# Designing a minibinder for an AsnC-family regulator

We begin with a 78-residue minibinder that has no reliably predicted resting place on its target, an AsnC-family transcriptional regulator from Pseudomonadota. Every structure here is computed, and every verdict on binding is a prediction rather than a measurement.

The target, possibly one domain of the full protein: MTFIVMVELERERIDQLDAFRRIVRKEVQVQQCYYVTGEADFTLICTARNMADFEALTQRLFFENANVRRFRTSVVMDRAKVGLSVSTEEE

The starting design: GEEKFEEYMEELEELEEEGDYESFYKVFFKLMAAILEELEELVGDDEEAEFFFYVDAGNYNDTLEFAKDQFEAIKKLQ

Predicted starting complex, target first:
Amino acid sequence: MTFIVMVELERERIDQLDAFRRIVRKEVQVQQCYYVTGEADFTLICTARNMADFEALTQRLFFENANVRRFRTSVVMDRAKVGLSVSTEEE
Amino acid sequence: GEEKFEEYMEELEELEEEGDYESFYKVFFKLMAAILEELEELVGDDEEAEFFFYVDAGNYNDTLEFAKDQFEAIKKLQ
């Protein structure tokens, strides 16, 4: 299963942003992490076997982290296209 | 179904009152899985179907209220 998670932090100083990045870098189930504009601070692309496995991931990422205010999880119903490449072949 | 949803909500309210937050989120995610299964049966391959859930780590009542709103929205698809 694939989850898109928008994470809102309580405090957003540079050291606190870096602390969050270090936590997510250790997690193999976090496939991507972006510092974004908008309501949330970070957007994560996570994978899990099922909802229970995802719950365990949220305990490690968010509930054990006092700086996470809230998160919104979108469950991916279909992975219609996956990729991040940018073409450089234009001439 | 609605009966299963109400059973989960009662359990979640009891766990919140007890302050057993680890059990609370285990049950909450079971509820989210059950709601997702029901949505998938109703909409099939509809690419515009959405399922999301919201957790406010400091406010369990808001977390439950968002879950109620999501379930009610799914019922309207019936």
């Amino acid at each position: 299963m694939t989850f898109i998670v928008m994470v809102e932090l309580e405090r957003e100083r540079i050291d606190q942003l870096d602390a969050f990045r270090r936590i997510v870098r250790k997690e193999v189930q976090v496939q991507q992490c972006y510092y974004v504009t908008g309501e949330a601070d970070f957007t994560l692309i996570c994978t899990a076997r099922n909802m229970a496995d995802f719950e365990a991931l949220t305990q490690r990422l968010f509930f054990e982290n006092a700086n996470v205010r809230r998160f919104r999880t979108s469950v991916v119903m279909d992975r219609a296209k996956v990729g991040l490449s940018v073409s450089t072949e234009e001439e | 179904g609605e009966e299963k949803f109400e059973e989960y909500m009662e359990e979640l309210e009891e766990l919140e009152e007890e302050g057993d937050y680890e059990s609370f989120y285990k049950v909450f995610f079971k509820l989210m899985a059950a709601i997702l299964e029901e949505l998938e049966e109703l909409v099939g391959d509809d690419e515009e179907a959405e399922f999301f859930f919201y957790v406010d780590a400091g406010n369990y009542n808001d977390t439950l209220e968002f879950a109620k709103d999501q379930f009610e929205a799914i019922k309207k698809l019936q």

Each trial mutates the binder and is compared with the best design so far, the incumbent.

## The binder's strand and the helix beside it

Trial 1 makes Y54D and A57E, and the predicted hold on the target is about the same. In the variant, Asp54 on the binder's strand forms a salt bridge with target Arg72. Glu57, in the following loop, rests against target Phe63 and makes a backbone hydrogen bond with target Arg69. These plausible contacts bring no advantage, so we keep the starting design.

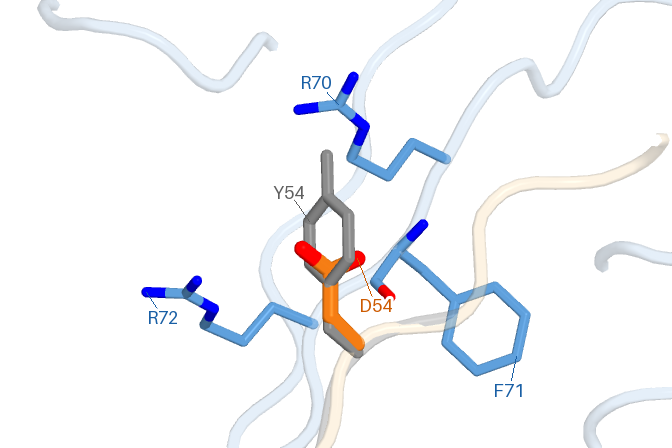
Y54D beside target Arg70, Phe71 and Arg72, with the old side chain gray, the new one orange and target residues blue. Dashes in these pictures mark polar contacts in a single prediction; the text counts only contacts that most of the models share.

Trial 2, F29Y with F53W, is predicted to enhance affinity. The binder now has a defined seat. Tyr29, on its second helix, lies against target Met51, Phe54 and Glu55. Trp53, on its strand, covers target Met51, Thr73 and Val75 and pairs its backbone with that of Thr73. The broad indole may suit this largely nonpolar surface between the target's helix and strand, though we cannot divide the credit. Both mutations enter the incumbent.

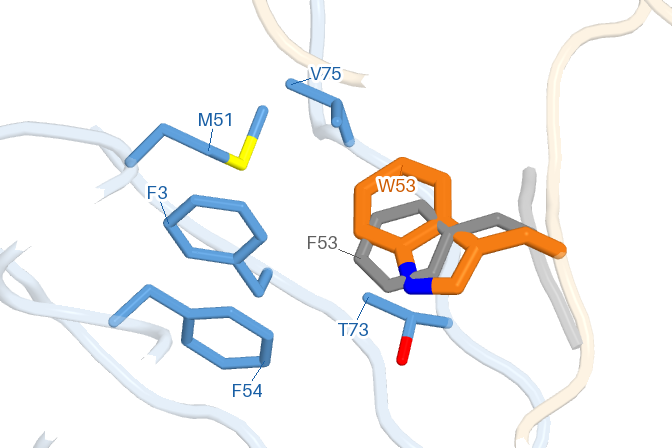
F53W among target Phe3, Met51, Phe54, Thr73 and Val75.

For trial 3, A33L with D56W, the computed binding outlook is strongly negative. In the incumbent, helix residue Ala33 meets target Met51, and loop residue Asp56 lies against target Arg70. The variant has no dependable placement. Either larger side chain might crowd the interface, and tryptophan also removes a negative charge beside an arginine.

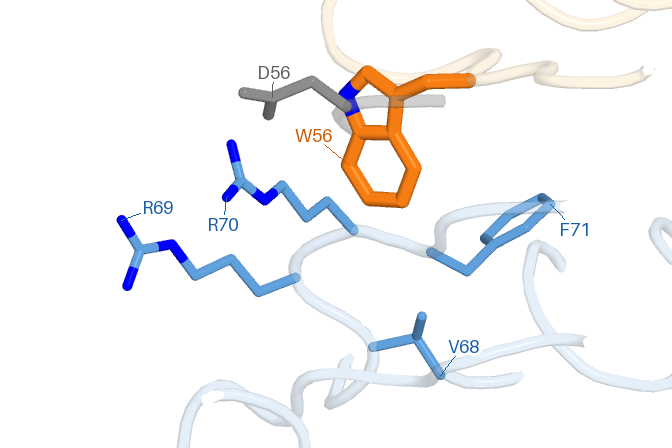
D56W laid onto the incumbent's pose, near target Arg69, Arg70 and Phe71.

If we make W53F and Y54E, as trial 4 does, the incumbent is expected to remain the better binder. Binder Tyr54 normally lies along target Arg70 and Arg72. Glutamate offers them a complementary charge, yet the variant finds no settled position. Shrinking one ring and removing its neighbor probably sacrifices too much packing surface.

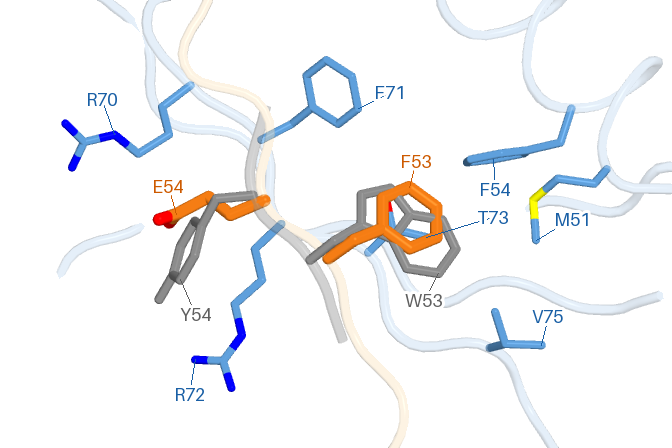
W53F and Y54E with target Met51, Arg70, Arg72, Thr73 and Val75.

Trial 5 brings A33L and F51L, and modelled binding moves sharply downward. Binder Phe51, in the loop before the strand, only grazes target Ser74 and Val75, yet the variant cannot be placed reliably. Both trials containing A33L fare very poorly, which suggests little room beside target Met51, although neither isolates that mutation.

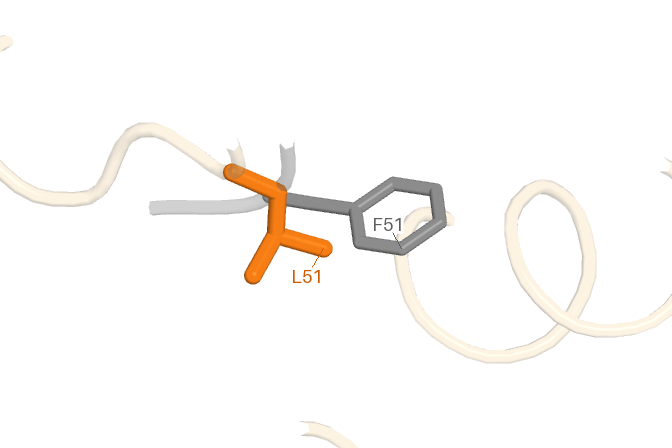
F51L, with no target residue close enough to be drawn.

Trial 6 makes W53Y and D56F, and the predicted hold is much looser. No clear docking survives. Tyrosine puts a smaller ring and a hydroxyl where binder Trp53 covers target Met51 and Val75, while phenylalanine removes the acid beside target Arg70. Either could be costly.

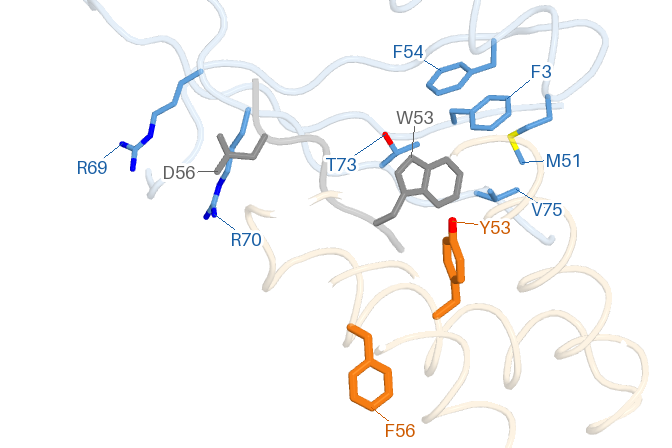
W53Y and D56F laid onto the incumbent's pose, near target Met51, Arg70, Thr73 and Val75.

## Along the target's strand

Trial 7, F52T with Y54D, is predicted to lower affinity. Binder Phe52, just before the strand, contacts target Arg72 and Ser74, while binder Tyr54 contacts target Arg70 and Arg72. Without these rings, the placement becomes uncertain. Aromatic faces pack well against arginine, and here that may be worth more than the salt bridge we saw in trial 1.

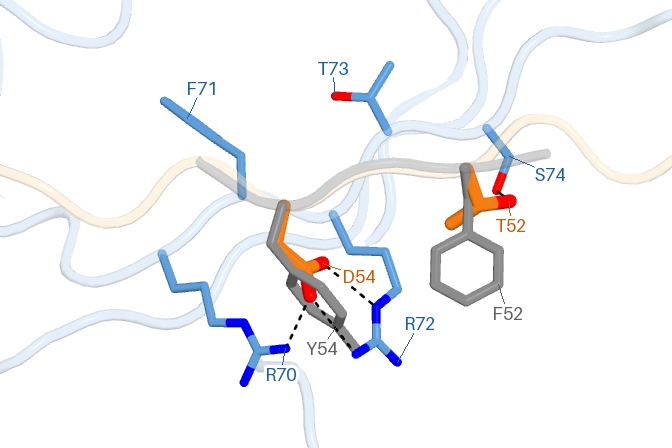
F52T and Y54D along target Arg70 through Ser74.

For trial 8, L36I with V55F, the computed outlook is negative. Binder Leu36 reaches from the helix to target Val75 and Met77. Binder Val55 nestles against target Phe63 and Phe71, pairing its backbone with the latter. The variant lacks a convincing seat, perhaps because phenylalanine is too bulky there, or because isoleucine's branching suits the helix less well.

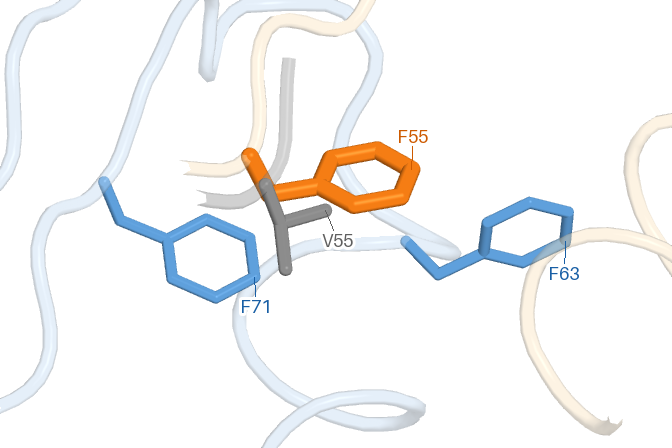
V55F beside target Phe63 and Phe71.

With F52S and W53F in trial 9, the incumbent is again expected to bind better. Binder Ser52 keeps target Ser74 but loses Arg72. Binder Phe53 retains the tryptophan's contacts and adds target Phe54. Elsewhere, hydrogen bonds appear from binder Tyr29 to target Thr58 and between the backbones of binder Phe51 and target Val75. However, binder Leu36 leaves that valine, and binder Glu47 approaches the like-charged target Asp78. Lost packing and repulsion may outweigh the gains.

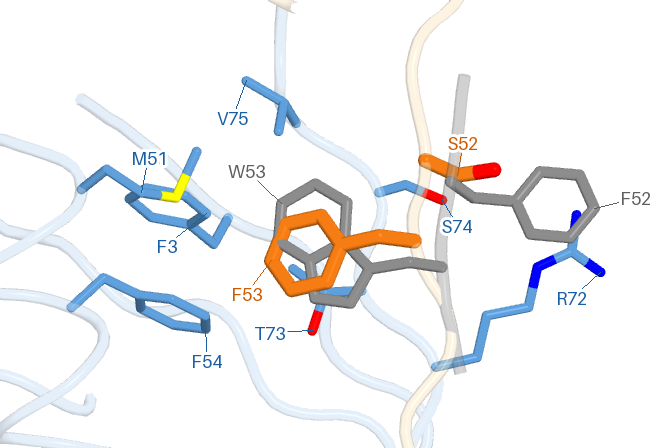
F52S and W53F with target Met51, Phe54 and Arg72 through Val75.

After V55I and D56R in trial 10, modelled binding moves downward. Binder Ile55 keeps the valine's contacts, Arg56 still meets target Arg70, and binder Phe51 settles against target Val75. With no contact lost, charge is a reasonable suspect, since arginine now faces arginine. The extra bulk of isoleucine could also matter.

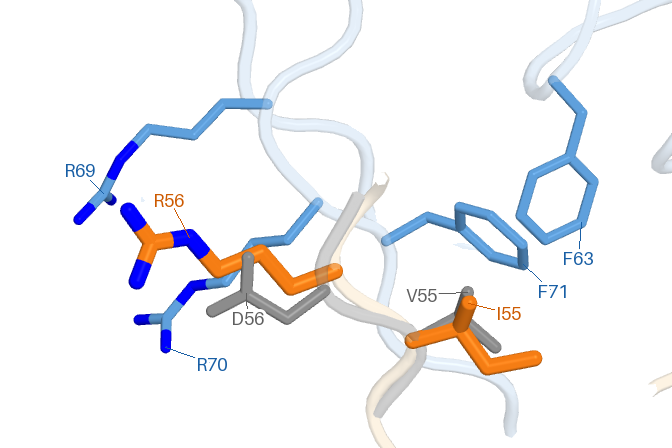
V55I and D56R near target Phe63, Arg69, Arg70 and Phe71.

Trial 11 makes F52S and V55T, and the predicted hold loosens. Binder Ser52 hydrogen-bonds to target Arg72 and touches Ser74, while binder Thr55 preserves the valine's contacts. Binder Phe51 gains packing with target Val75, but binder Trp53 loses target Met51. Threonine resembles valine in shape, yet its hydroxyl is probably a poor match for the target's phenylalanines, and the missing ring at binder position 52 may add to the cost.

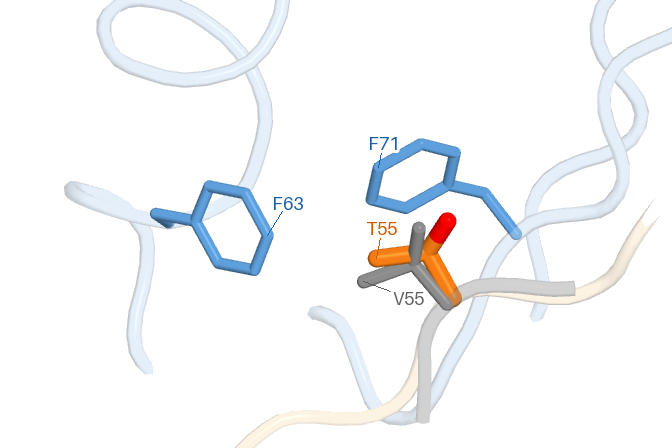
V55T beside target Phe63 and Phe71.

Trial 12, E40D with V55A, is predicted to lower affinity greatly. Binder Glu40, on the helix, only brushes target Met77, whereas Val55 sits against target Phe63 and Phe71. With both shortened, the binder has no clear placement. Alanine leaving that hydrophobic patch underfilled seems the likelier cause.

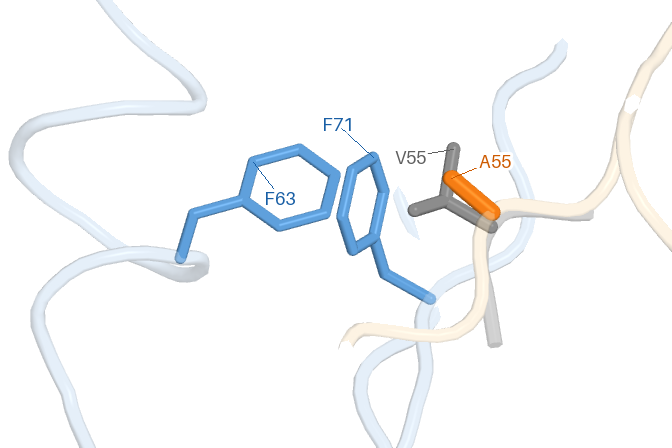
V55A beside target Phe63 and Phe71.

## Around target Phe63

For trial 13, Y25I with A57P, the computed outlook is positive. On the binder's helix, Ile25 keeps the tyrosine's contact with target Phe63 and adds target Glu55. In the loop, Pro57 trades alanine's backbone hydrogen bond with target Arg69 for packing against Phe63. Binder Phe52 loses target Ser74. Better nonpolar cover for Phe63, or a stiffer loop, could explain the gain, and we carry both mutations forward.

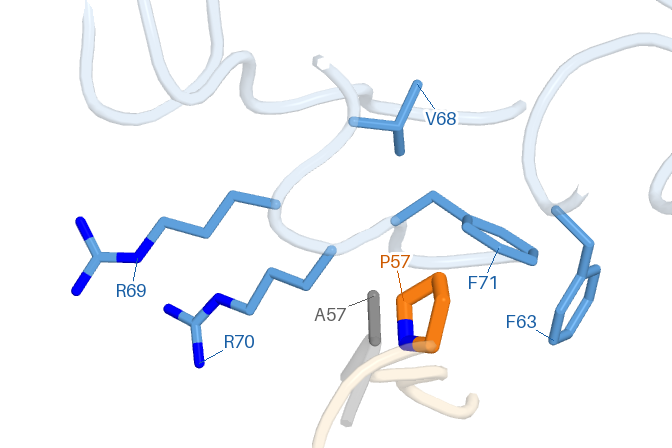
A57P with target Phe63 and Val68 through Phe71.

## The flanking loops and the surrounding scaffold

If we make A34L and F52S in trial 14, the new incumbent is expected to stay the stronger binder. Binder helix position 34 has no lasting target contact either way. Binder Ser52 keeps target Arg72, adds a hydrogen bond to it and reaches target Ser74, so the contacts alone do not explain the decline.

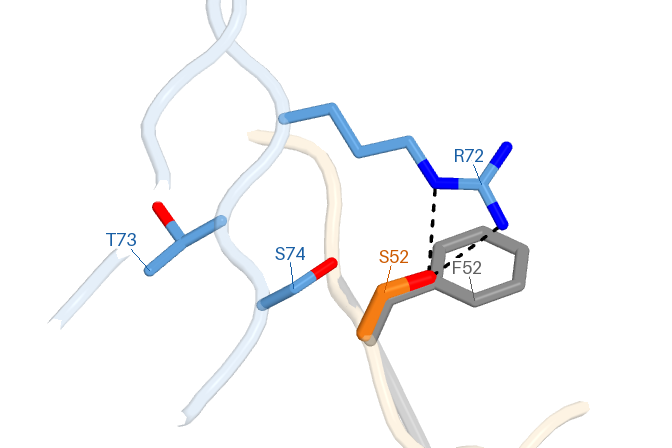
F52S beside target Arg72, Thr73 and Ser74.

Trial 15 brings F5A and D45P, and modelled binding moves upward. Neither position, in the binder's first helix and a loop respectively, touches the target consistently before or after, though binder Phe52 regains target Ser74. The effect is presumably indirect, perhaps through proline restraining the loop leading toward the strand. Both mutations join the incumbent.

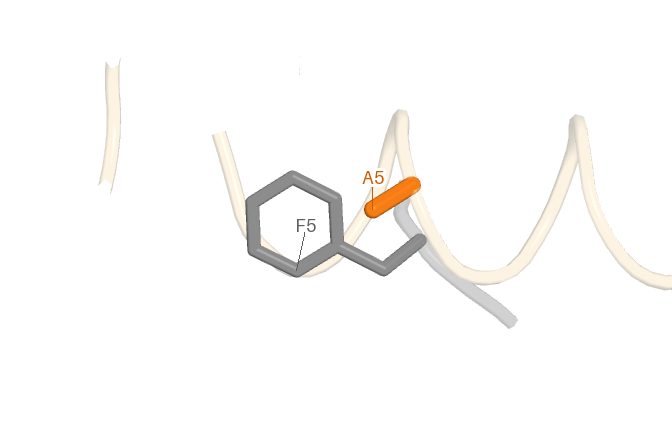
F5A, with no target residue close enough to be drawn.

Trial 16 makes F52S and K68E, and the predicted hold is looser. Position 68, on the binder's third helix, has no persistent target contact in either form. Binder Ser52 merely skims target Arg72, Thr73 and Ser74, although binder Trp53 picks up target Phe3. Every variant replacing Phe52 falls behind, which suggests the ring matters, though another mutation always accompanies its loss.

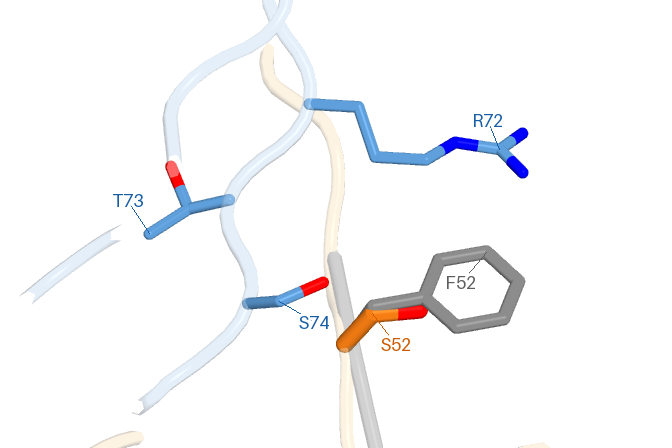
F52S near target Arg72, Thr73 and Ser74.

Trial 17, K26R with D56R, is predicted to lower affinity. Binder helix position 26 makes only glancing contact with target Glu55, as lysine or arginine. Binder Arg56 still lies against target Arg70, but now brings positive charges close together. As in trial 10, repulsion is a plausible explanation.

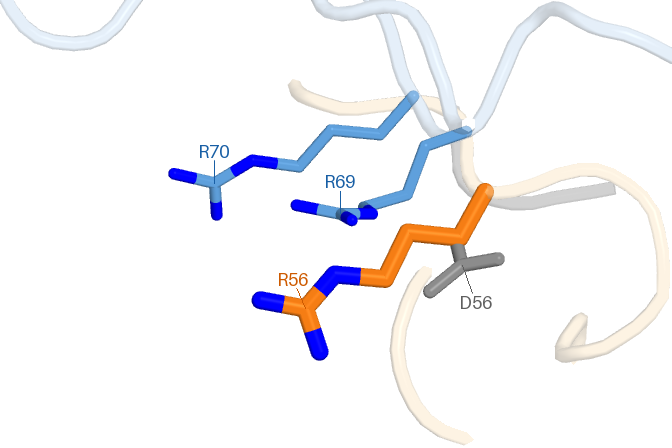
D56R beside target Arg69 and Arg70.

## The whole interface

The best design comes from trial 15 and carries F5A, Y25I, F29Y, D45P, F53W and A57P. It is predicted to bind far better than the start, with moderate confidence in the modelled interface.

Its sequence: GEEKAEEYMEELEELEEEGDYESFIKVFYKLMAAILEELEELVGPDEEAEFFWYVDPGNYNDTLEFAKDQFEAIKKLQ

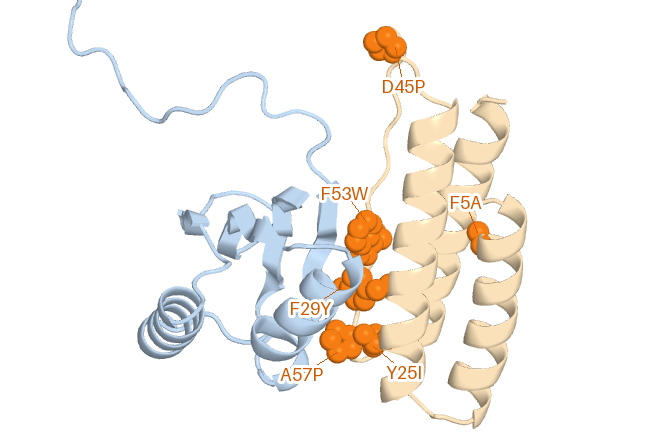
The final complex, with the target pale blue, the binder pale orange and side chains that differ from the start as orange spheres.

So what does this target want? The predictions favor a binder strand that pairs with the backbone of target Phe71 and Thr73. Along it, they favor binder Trp53 over target Met51 and Val75, and binder Val55 against target Phe63 and Phe71. The target's Arg70 and Arg72 appear best served by aromatic rings at binder positions 52 and 54, with aspartate at 56.

The binder's second helix supplies the other half. Tyr29, Met32 and a small Ala33 gather around target Met51, while binder Leu36 and Glu40 reach target Met77. Binder Ile25 joins the loop's Pro57 in covering target Phe63.

Because mutations come in pairs, each single-position preference is an inference. Still, the predictions argue against removing or shrinking the binder's rings at 52 through 54, enlarging Ala33, changing the size or polarity of Val55, or putting a bulky or positive side chain at 56.